# Binding the leucine-lined helices of Ferrimonas FlgN

The target is the flagellar protein FlgN from Ferrimonas, a chaperone for flagellar export. The chemical problem is a long helical surface that is greasy and charged at once. Leucines such as the target's Leu43, Leu47, Leu50, Leu86 and Leu104 need nonpolar partners, yet Glu27, Glu40, Lys44, Lys46, Glu51 and Lys90 lie among them and need matching charges. A binder has to satisfy both without blurring them.

MSNGALSPLIDAQLGRLQALQDLLEQETQALLERDAETIESLLKQKLRALEELNQADQALANHPELTTLKADEAAMAGVDRCRQRLTLCKERNQHNSQLAEQYLASLGRLQQILNATRNPNAMTYNQEGTTTTGGRLGKAIKA, the target sequence, is given here in full: it is the chain whose residues are called "the target's" below.

The binder is a 66-residue minibinder with three helices. Helix 1 supplies most of the contacts, and helices 2 and 3 add flanking ones. Every structure and every effect on binding described here was computed by a model; none is an experimental finding. Each trial was compared with the baseline, meaning the best design so far.

Starting binder: MLDLIKEVIKEFLQMDLYRLIIVFFHNMDGEDAIEKMKEIFEKFRKSKDPSSKKKLFRELLEELEE

The predicted pose of the binder on its target:
Amino acid sequence: MSNGALSPLIDAQLGRLQALQDLLEQETQALLERDAETIESLLKQKLRALEELNQADQALANHPELTTLKADEAAMAGVDRCRQRLTLCKERNQHNSQLAEQYLASLGRLQQILNATRNPNAMTYNQEGTTTTGGRLGKAIKA
Amino acid sequence: MLDLIKEVIKEFLQMDLYRLIIVFFHNMDGEDAIEKMKEIFEKFRKSKDPSSKKKLFRELLEELEE
């Protein structure tokens, strides 16, 4: 009987997911405040937290008693709690991704520069086309 | 759990790309940041698996230290 053998490992994973959720909540605030220094620090902490989660998940996947997991009610209750917390983390991360996209969009001058770079012929046409675009294939074919 | 975390990590690294770009934008002049953004997107597009994306992410964060 090893009903308790997986539960401590699963409880530890729940704690790691709770720590990840806390990092994600701090990230929400940093994004709202445009606090790039905090965003950078949280990215480092989040990467470490994800590495720890992955290592622990692999240890569980390789655990000798994994095949009896479904018969272990305490372990399965812990797995369900981890799934619930993971869903909350995913939802928060998706929200933060939307905030990050808004943050990038607020740097709108970047898109103007990229558009001007992507369309050098438009700049040429605009300069020449002011007088000659009638009829116009718009081929500065001669240019 | 039991491969659940693997899929989440892949999703998180992809979504975190925008945060990483924001950080580079605040650590560089605007024109340098544009070139860095293009470089980062290209490197992530070439990076095919979560382990490679994670390594690239870590290297970019270390680059910001300097």

## Trial 1: Ile22 to Lys and Val23 to Ile

This pair of helix 1 replacements scored below the baseline. Ile22 had packed against the target's Ala100, Tyr103 and Leu104, and Val23 against Ile39 and Glu40. The model gave no reliable placement for the variant, so its new contacts cannot be read. A likely reason is that Lys22 put a charge into a nonpolar pocket, though the trial does not separate the two changes. The baseline stayed as it was.

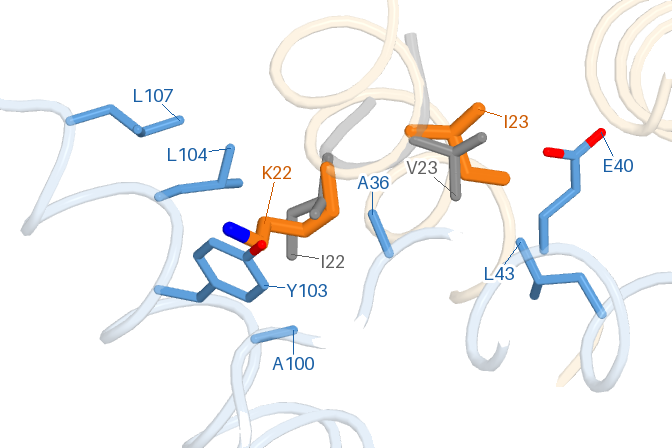
Ile22 to Lys and Val23 to Ile, with the old side chains in gray, the new ones in orange and the target's residues, including Ala100, Tyr103 and Leu104, in blue. Dashes in these pictures mark polar contacts in a single prediction; the text goes by what most predictions agree on, which may be fewer bonds.

## Trial 2: Met1 to Val

The replacement underperformed the baseline in silico. Met1, in the loop before helix 1, had rested on the target's Gln13, Val79 and Cys82. Valine is also nonpolar but shorter, and may not reach as far. That remains a guess, because the variant's pose was too uncertain to show what Val1 touched. Met1 was kept.

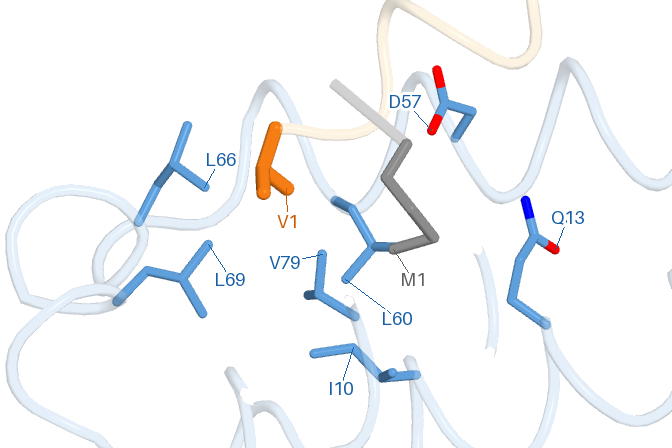
Met1 to Val at the start of the binder, near the target's Gln13, Leu60 and Val79.

## Trial 3: Asn27 to Lys

A predicted gain followed this single replacement near the end of helix 1. Asn27 had made only slight contact with the target's Glu40, whereas Lys27 formed a salt bridge with it. Opposite charges probably account for the improvement, which came despite the loss of Glu11's hydrogen bond to the target's Gln94 and of Arg19's packing on Ser97. Lys27 joined the baseline.

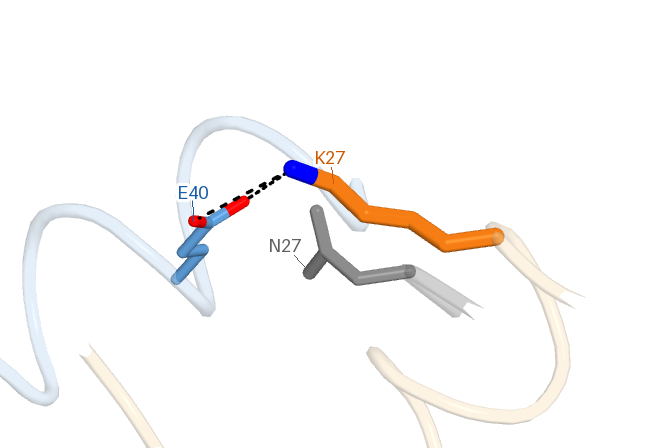
Asn27 to Lys beside the target's Glu40.

## Trial 4: His26 to Ser, Met37 to Leu, Lys54 to Arg and Arg58 to Asn

Together, these four replacements were expected to reduce affinity. His26 lost its hydrogen bond to the target's Tyr103 and most of its packing when it became serine. Leu37 no longer held the target's Ile113, and Arg54 had only light contact with Leu47, Glu51 and Asn54. Asn58 still packed on Leu47 but gave up Arg58's salt bridge with Glu51. The loss of polar partners is a plausible cause, but the share of each change is unknown. None was carried forward.

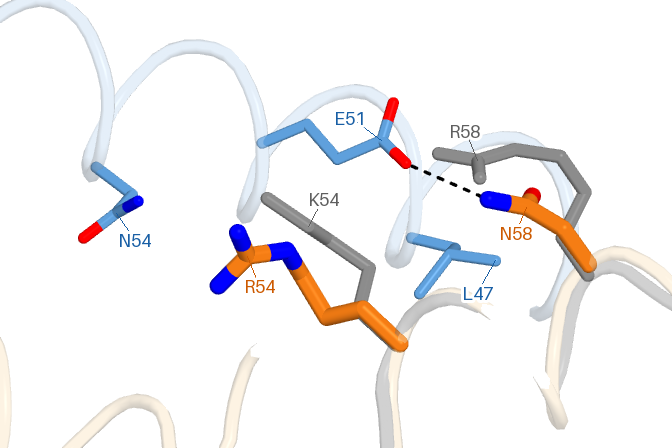
Lys54 to Arg and Arg58 to Asn on helix 3, facing the target's Leu47, Glu51 and Asn54.

## Trial 5: Met15 to Glu

The replacement outperformed the baseline in silico. Met15, on helix 1, had packed on the target's Asn93 and Gln94; Glu15 made only light contact with Asn93 and Ser97. Fewer contacts would not by themselves suggest a gain. Perhaps a polar side chain simply suits these polar neighbors better than a greasy one. Glu15 became part of the baseline.

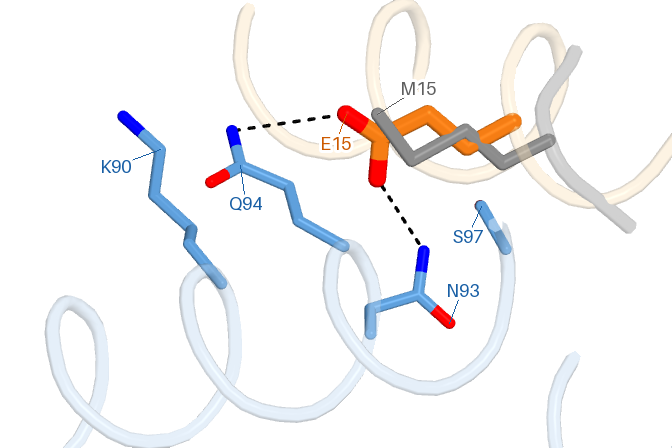
Met15 to Glu among the target's Lys90, Asn93, Gln94 and Ser97.

## Trial 6: Leu61 to Ile

For this helix 3 replacement, the predicted effect was negative. Leu61 had packed on the target's Leu43 and Lys44, but Ile61 kept only Lys44. The whole pose shifted as well, and Ile5 lost Leu86 while Arg58 lost its packing on Leu47. Isoleucine is as greasy as leucine, so shape rather than polarity is the likelier issue. Leu61 stayed.

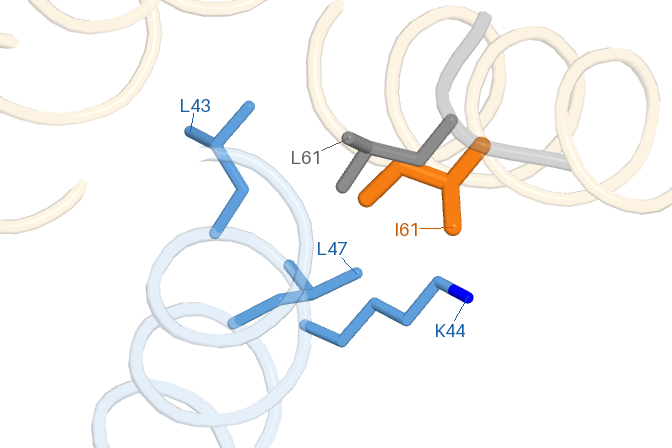
Leu61 to Ile against the target's Leu43, Lys44 and Leu47.

## Trial 7: Lys6 to Pro and Lys54 to Leu

The pair scored far above the baseline. On helix 1, residue 6 went from light contact with the target's Asn54 and Gln58 to light contact with Asp57. On helix 3, Lys54 had only brushed Leu47, Glu51 and Asn54, while Leu54 packed on Leu50, Glu51 and Asn54. The binder also shifted: Leu13 gained Leu50, and Tyr18 and Ile21 gained Ile113, while Ile9 lost Leu50 and Val23 lost Ile39. Nonpolar contact between Leu54 and Leu50 may have helped, but the trial cannot divide the credit. Both replacements entered the baseline.

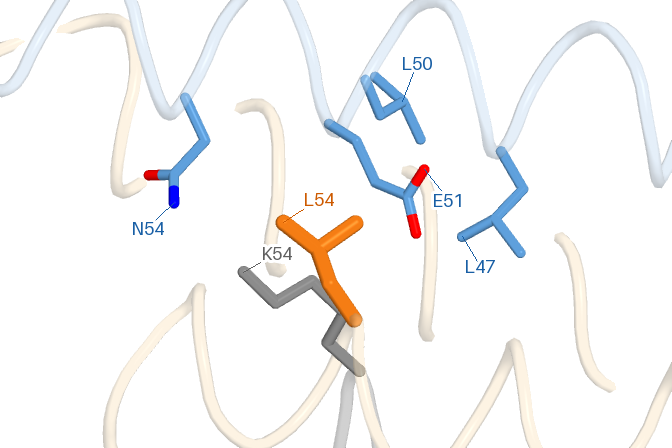
Lys54 to Leu beside the target's Leu47, Leu50, Glu51 and Asn54.

## Trial 8: Ile22 to Val and Leu64 to Phe

A predicted loss came with this combination. Val22 still packed on the target's Tyr103 and Leu104 but no longer on Ala100, which fits its smaller size. On helix 3, Phe64 touched Glu40 as lightly as Leu64 had. Ile5 also lost its packing on Leu53. The shorter side chain at 22 is a possible cause, not an isolated one. The baseline did not change.

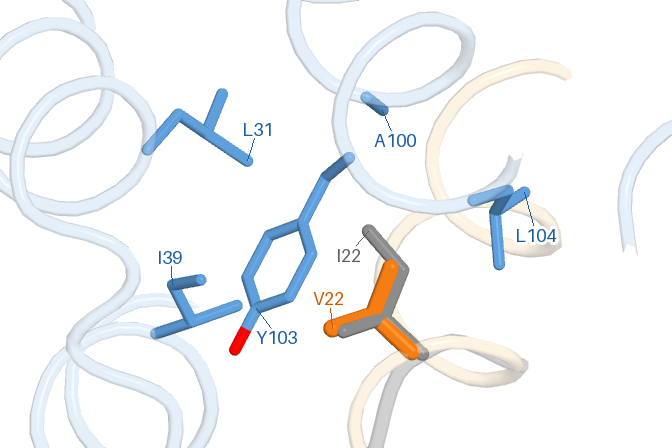
Ile22 to Val near the target's Ala100, Tyr103 and Leu104.

## Trial 9: Leu2 to His, Phe12 to Asn, Phe41 to His and Arg45 to Phe

The four-part variant scored below the baseline. Phe12, on helix 1, had packed on the target's Leu20, Leu24, Leu50, Cys89, Lys90 and Asn93; Asn12 kept only Leu50. His2 and Phe45 lost the light contacts of their predecessors, with Asp57 and Leu60 and with Asn119 and Pro120. His41 still packed on Thr117 and added a hydrogen bond to its backbone. Replacing a large aromatic ring with a small polar group probably hurt, though the other changes cannot be excluded. All four were dropped.

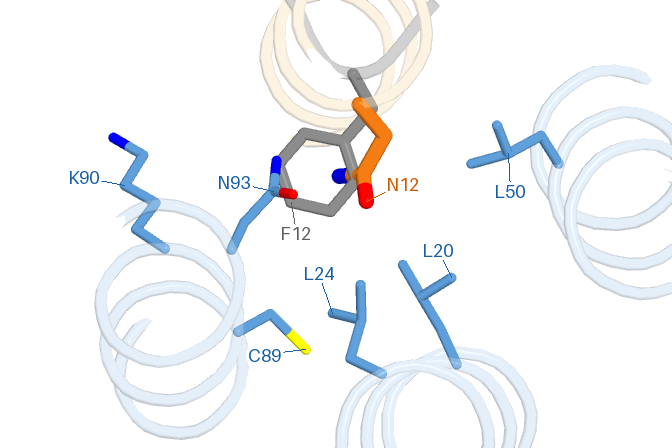
Phe12 to Asn in the pocket formed by the target's Leu20, Leu24, Leu50, Cys89, Lys90 and Asn93.

## Trial 10: Met1 to Ser, Tyr18 to Pro, Ile21 to Ser and Glu65 to Asp

This set was expected to enhance affinity. Met1 had lightly touched the target's Asp57, Leu60, Val79 and Arg83, whereas Ser1 packed on Arg83. Pro18 and Ser21 both still packed on Ile113, as Tyr18 and Ile21 had. Asp65 kept the salt bridge with Lys44, although it also sat near the like-charged Glu40. Phe41 gained Ala116, while Ile5 lost Leu53 and both Arg19 and Phe57 lost Leu43. These contacts do not explain the improvement, nor show which replacement mattered. All four were carried forward.

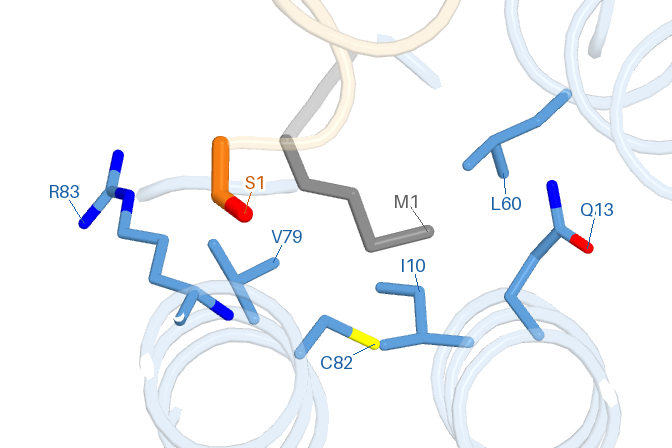
Met1 to Ser near the target's Leu60, Val79, Cys82 and Arg83.

## Trial 11: His26 to Glu, Met37 to Ala, Lys38 to Asp and Glu42 to Leu

Judged against the new baseline, the group underperformed in silico. Glu26 retained the hydrogen bond to the target's Tyr103 and packed on Ala36, Tyr103 and Leu107. On helix 2, however, Ala37 lost Ile113 and Asp38 lost light contact with Ala116 and Met123. Residue 42 had no steady target contact before or after. Alanine may be too small to reach Ile113, but the trial does not test that alone. The baseline stood.

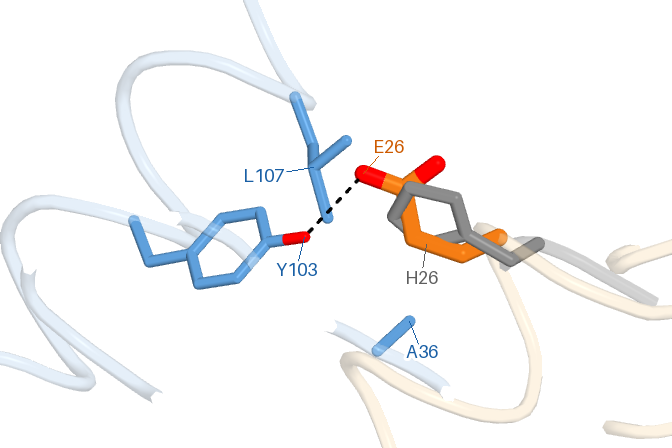
His26 to Glu beside the target's Ala36, Tyr103 and Leu107.

## Trial 12: Arg19 to Leu

The predicted effect was negative. Arg19, in the middle of helix 1, had formed a salt bridge with the target's Glu27 and hydrogen bonds to Asn93, including its backbone, and to Ser97. Leu19 instead packed on Glu27, Leu31, Ile39, Leu43 and Ala100. More nonpolar contact evidently did not make up for what was lost, most likely the charge pairing and hydrogen bonds. Arg19 was retained.

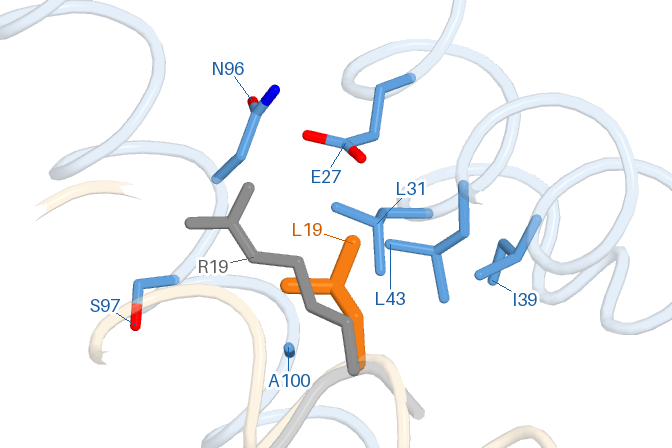
Arg19 to Leu among the target's Glu27, Leu43, Asn93's neighbor Asn96, Ser97 and Ala100.

## Trial 13: Leu2 to Ile

This replacement scored about level with the baseline. Leu2, at the start of helix 1, had packed on the target's Leu60; Ile2 turned to Ile10, Val79 and Cys82. One nonpolar side chain was exchanged for another of similar size, which may be why little changed. Leu2 remained in place.

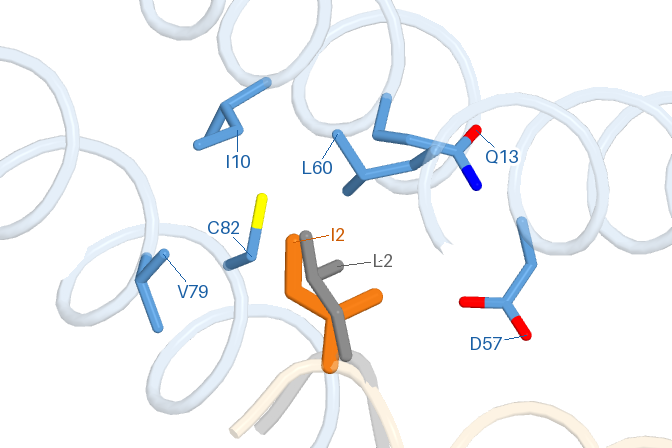
Leu2 to Ile near the target's Ile10, Leu60, Val79 and Cys82.

## Trial 14: Met37 to Trp

A large predicted loss resulted from this helix 2 replacement. Met37 had packed on the target's Ile113, and Trp37 covered Ile113, Ala116 and Thr117. Yet Ser21 lost its packing on Ile113, and Glu31 lost its salt bridge with Arg109. The bulky ring may have gained its own contacts at its neighbors' expense. Met37 was kept.

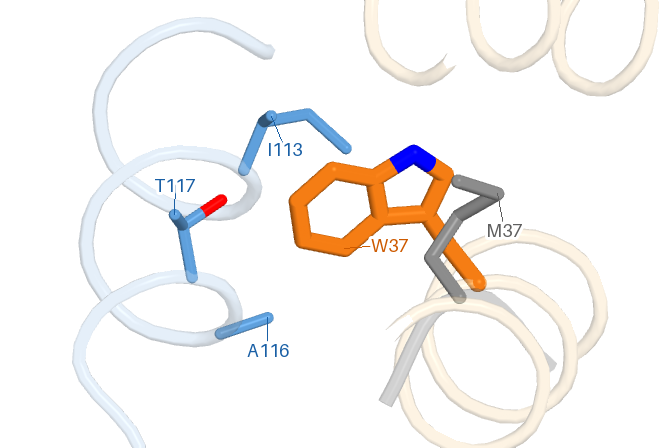
Met37 to Trp over the target's Ile113, Ala116 and Thr117.

## Trial 15: Leu54 to Tyr and Leu61 to Tyr

The two helix 3 replacements together scored far below the baseline. Tyr54 packed only on the target's Glu51, losing Leu50 and Asn54, while Tyr61 kept Leu43, Lys44 and Leu47. Elsewhere, Ser51 lost hydrogen bonds to Asn54 and Gln58, and Glu31 its salt bridge with Arg109. Tyrosine's larger, more polar side chain may fit poorly here, but the trial does not say at which position. Both leucines stayed.

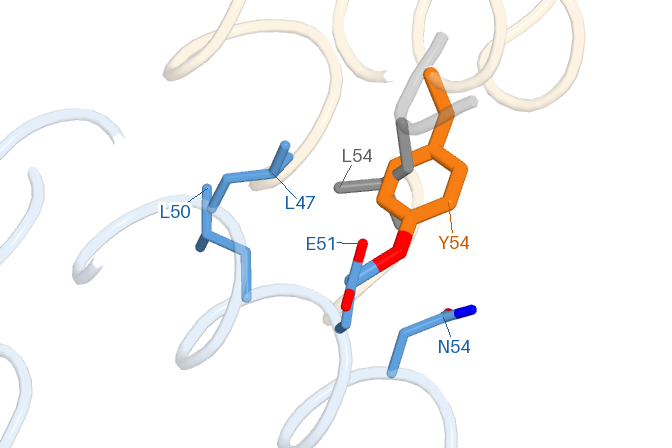
Leu54 to Tyr near the target's Leu47, Leu50, Glu51 and Asn54.

## Trial 16: Leu20 to Glu

In silico, this replacement fell far short of the baseline. Leu20, on helix 1, had packed on the target's Leu43, and Glu20 still did. Arg19 gained packing on Leu31, Leu43 and Ser97, but Leu13 lost Leu50, Asp16 lost Leu43 and Glu15 lost its hydrogen bond to Ser97. A negative charge against a leucine is a poor match, which probably contributed. Leu20 was left alone.

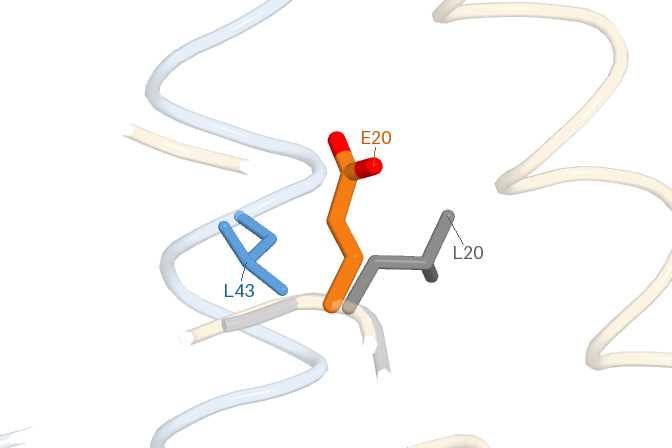
Leu20 to Glu against the target's Leu43.

## Trial 17: Leu64 to Met

No clear difference from the baseline was predicted. Met64, on helix 3, packed on the target's Glu40, which Leu64 had only grazed, while Leu61 lost its packing on Leu43. The small gain and small loss may have offset each other. Leu64 stayed.

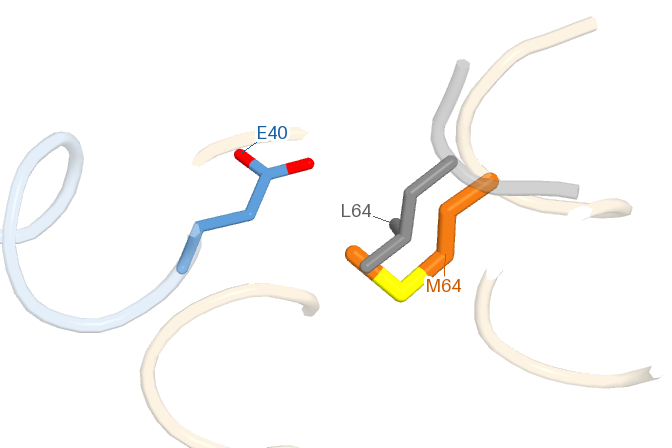
Leu64 to Met beside the target's Glu40.

## Trial 18: Ile34 to Val

Here too the variant was predicted to bind about as well as the baseline. Ile34, on helix 2, had packed on the target's Gln112 and Ile113; the smaller Val34 held only Gln112. The lost contact apparently counted for little in the model. Ile34 was kept.

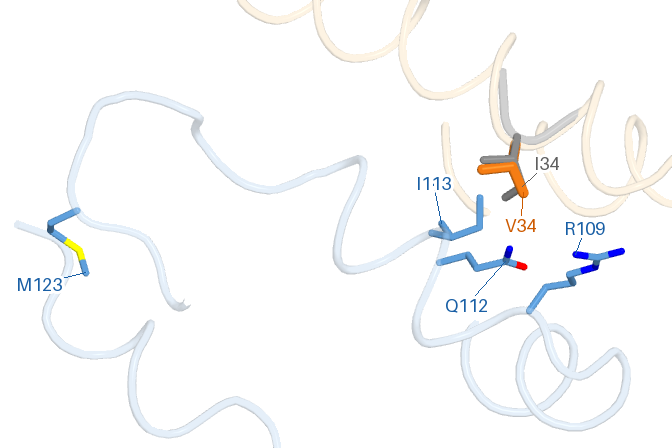
Ile34 to Val near the target's Arg109, Gln112, Ile113 and Met123.

## Trial 19: Val8 to Thr, Phe12 to Met, Ile22 to Val and Arg45 to Asp

This combination was expected to reduce affinity. Thr8 kept the target's Leu86 and added Lys90. Met12 held Leu20, Leu24 and Asn93 but lost Leu50, Cys89 and Lys90. Val22 again lost Ala100, and Asp45 lost Pro120. Glu31's salt bridge with Arg109 also disappeared. Weaker filling of the pocket around residue 12 is one plausible cause among several. The baseline was unchanged.

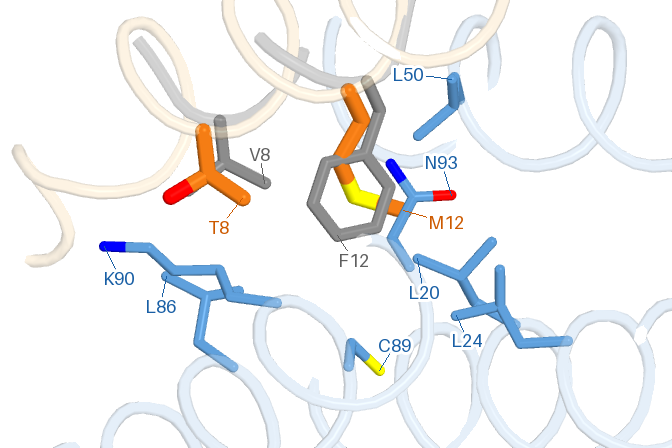
Phe12 to Met and Val8 to Thr near the target's Leu20, Leu50, Leu86, Cys89, Lys90 and Asn93.

## The best design

The best design overall is the baseline set in trial 10. It differs from the start by Met1 to Ser, Lys6 to Pro, Met15 to Glu, Tyr18 to Pro, Ile21 to Ser, Asn27 to Lys, Lys54 to Leu and Glu65 to Asp, and it scores far above the starting design.

Final binder: SLDLIPEVIKEFLQEDLPRLSIVFFHKMDGEDAIEKMKEIFEKFRKSKDPSSKLKLFRELLEELDE

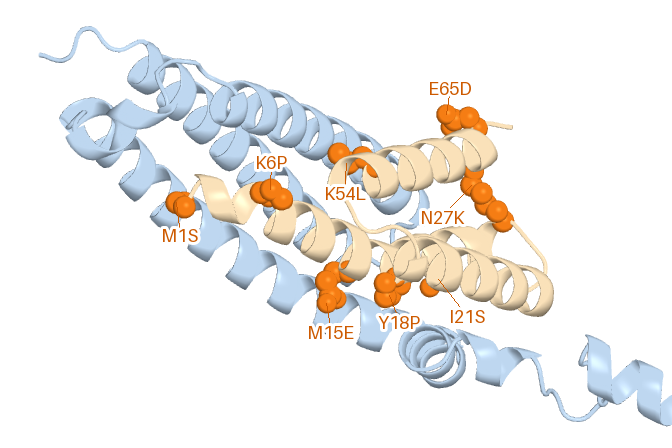
The whole final complex, with the target in pale blue, the binder in pale orange and the side chains changed from the start shown as orange spheres.

## What this target wants from a binder

The predictions favor a helix 1 that alternates greasy and charged contacts. Arg19 is the clearest polar anchor: replacing it alone with leucine cost predicted affinity despite added packing. Lys27 is the clearest charge gain, paired with the target's Glu40. At position 15, glutamate was preferred to methionine among polar neighbors.

Leucine is favored at position 20, where glutamate alone was strongly unfavorable, and at 61, where even isoleucine scored lower. Phe12 fills a broad pocket, and Ile22 packs on Ala100, Tyr103 and Leu104. Smaller or polar substitutes at these two positions appeared only in losing combinations, so their importance is likely but not isolated. The same caution applies to Leu54, which arrived with Pro6 in a large predicted gain.

On helix 2, Met37 suits the target's Ile113; tryptophan alone was much worse, and leucine and alanine appeared only in losing groups. Positions 2, 34 and 64 seem more tolerant, accepting isoleucine, valine and methionine respectively with little predicted change.

The predictions therefore advise against trading Arg19's polar contacts for grease, placing charge against Leu43 from position 20, or forcing a bulky ring in at 37. The benefits of Ser1, Pro18, Ser21 and Asp65 were seen only together, and would need separate tests before becoming rules.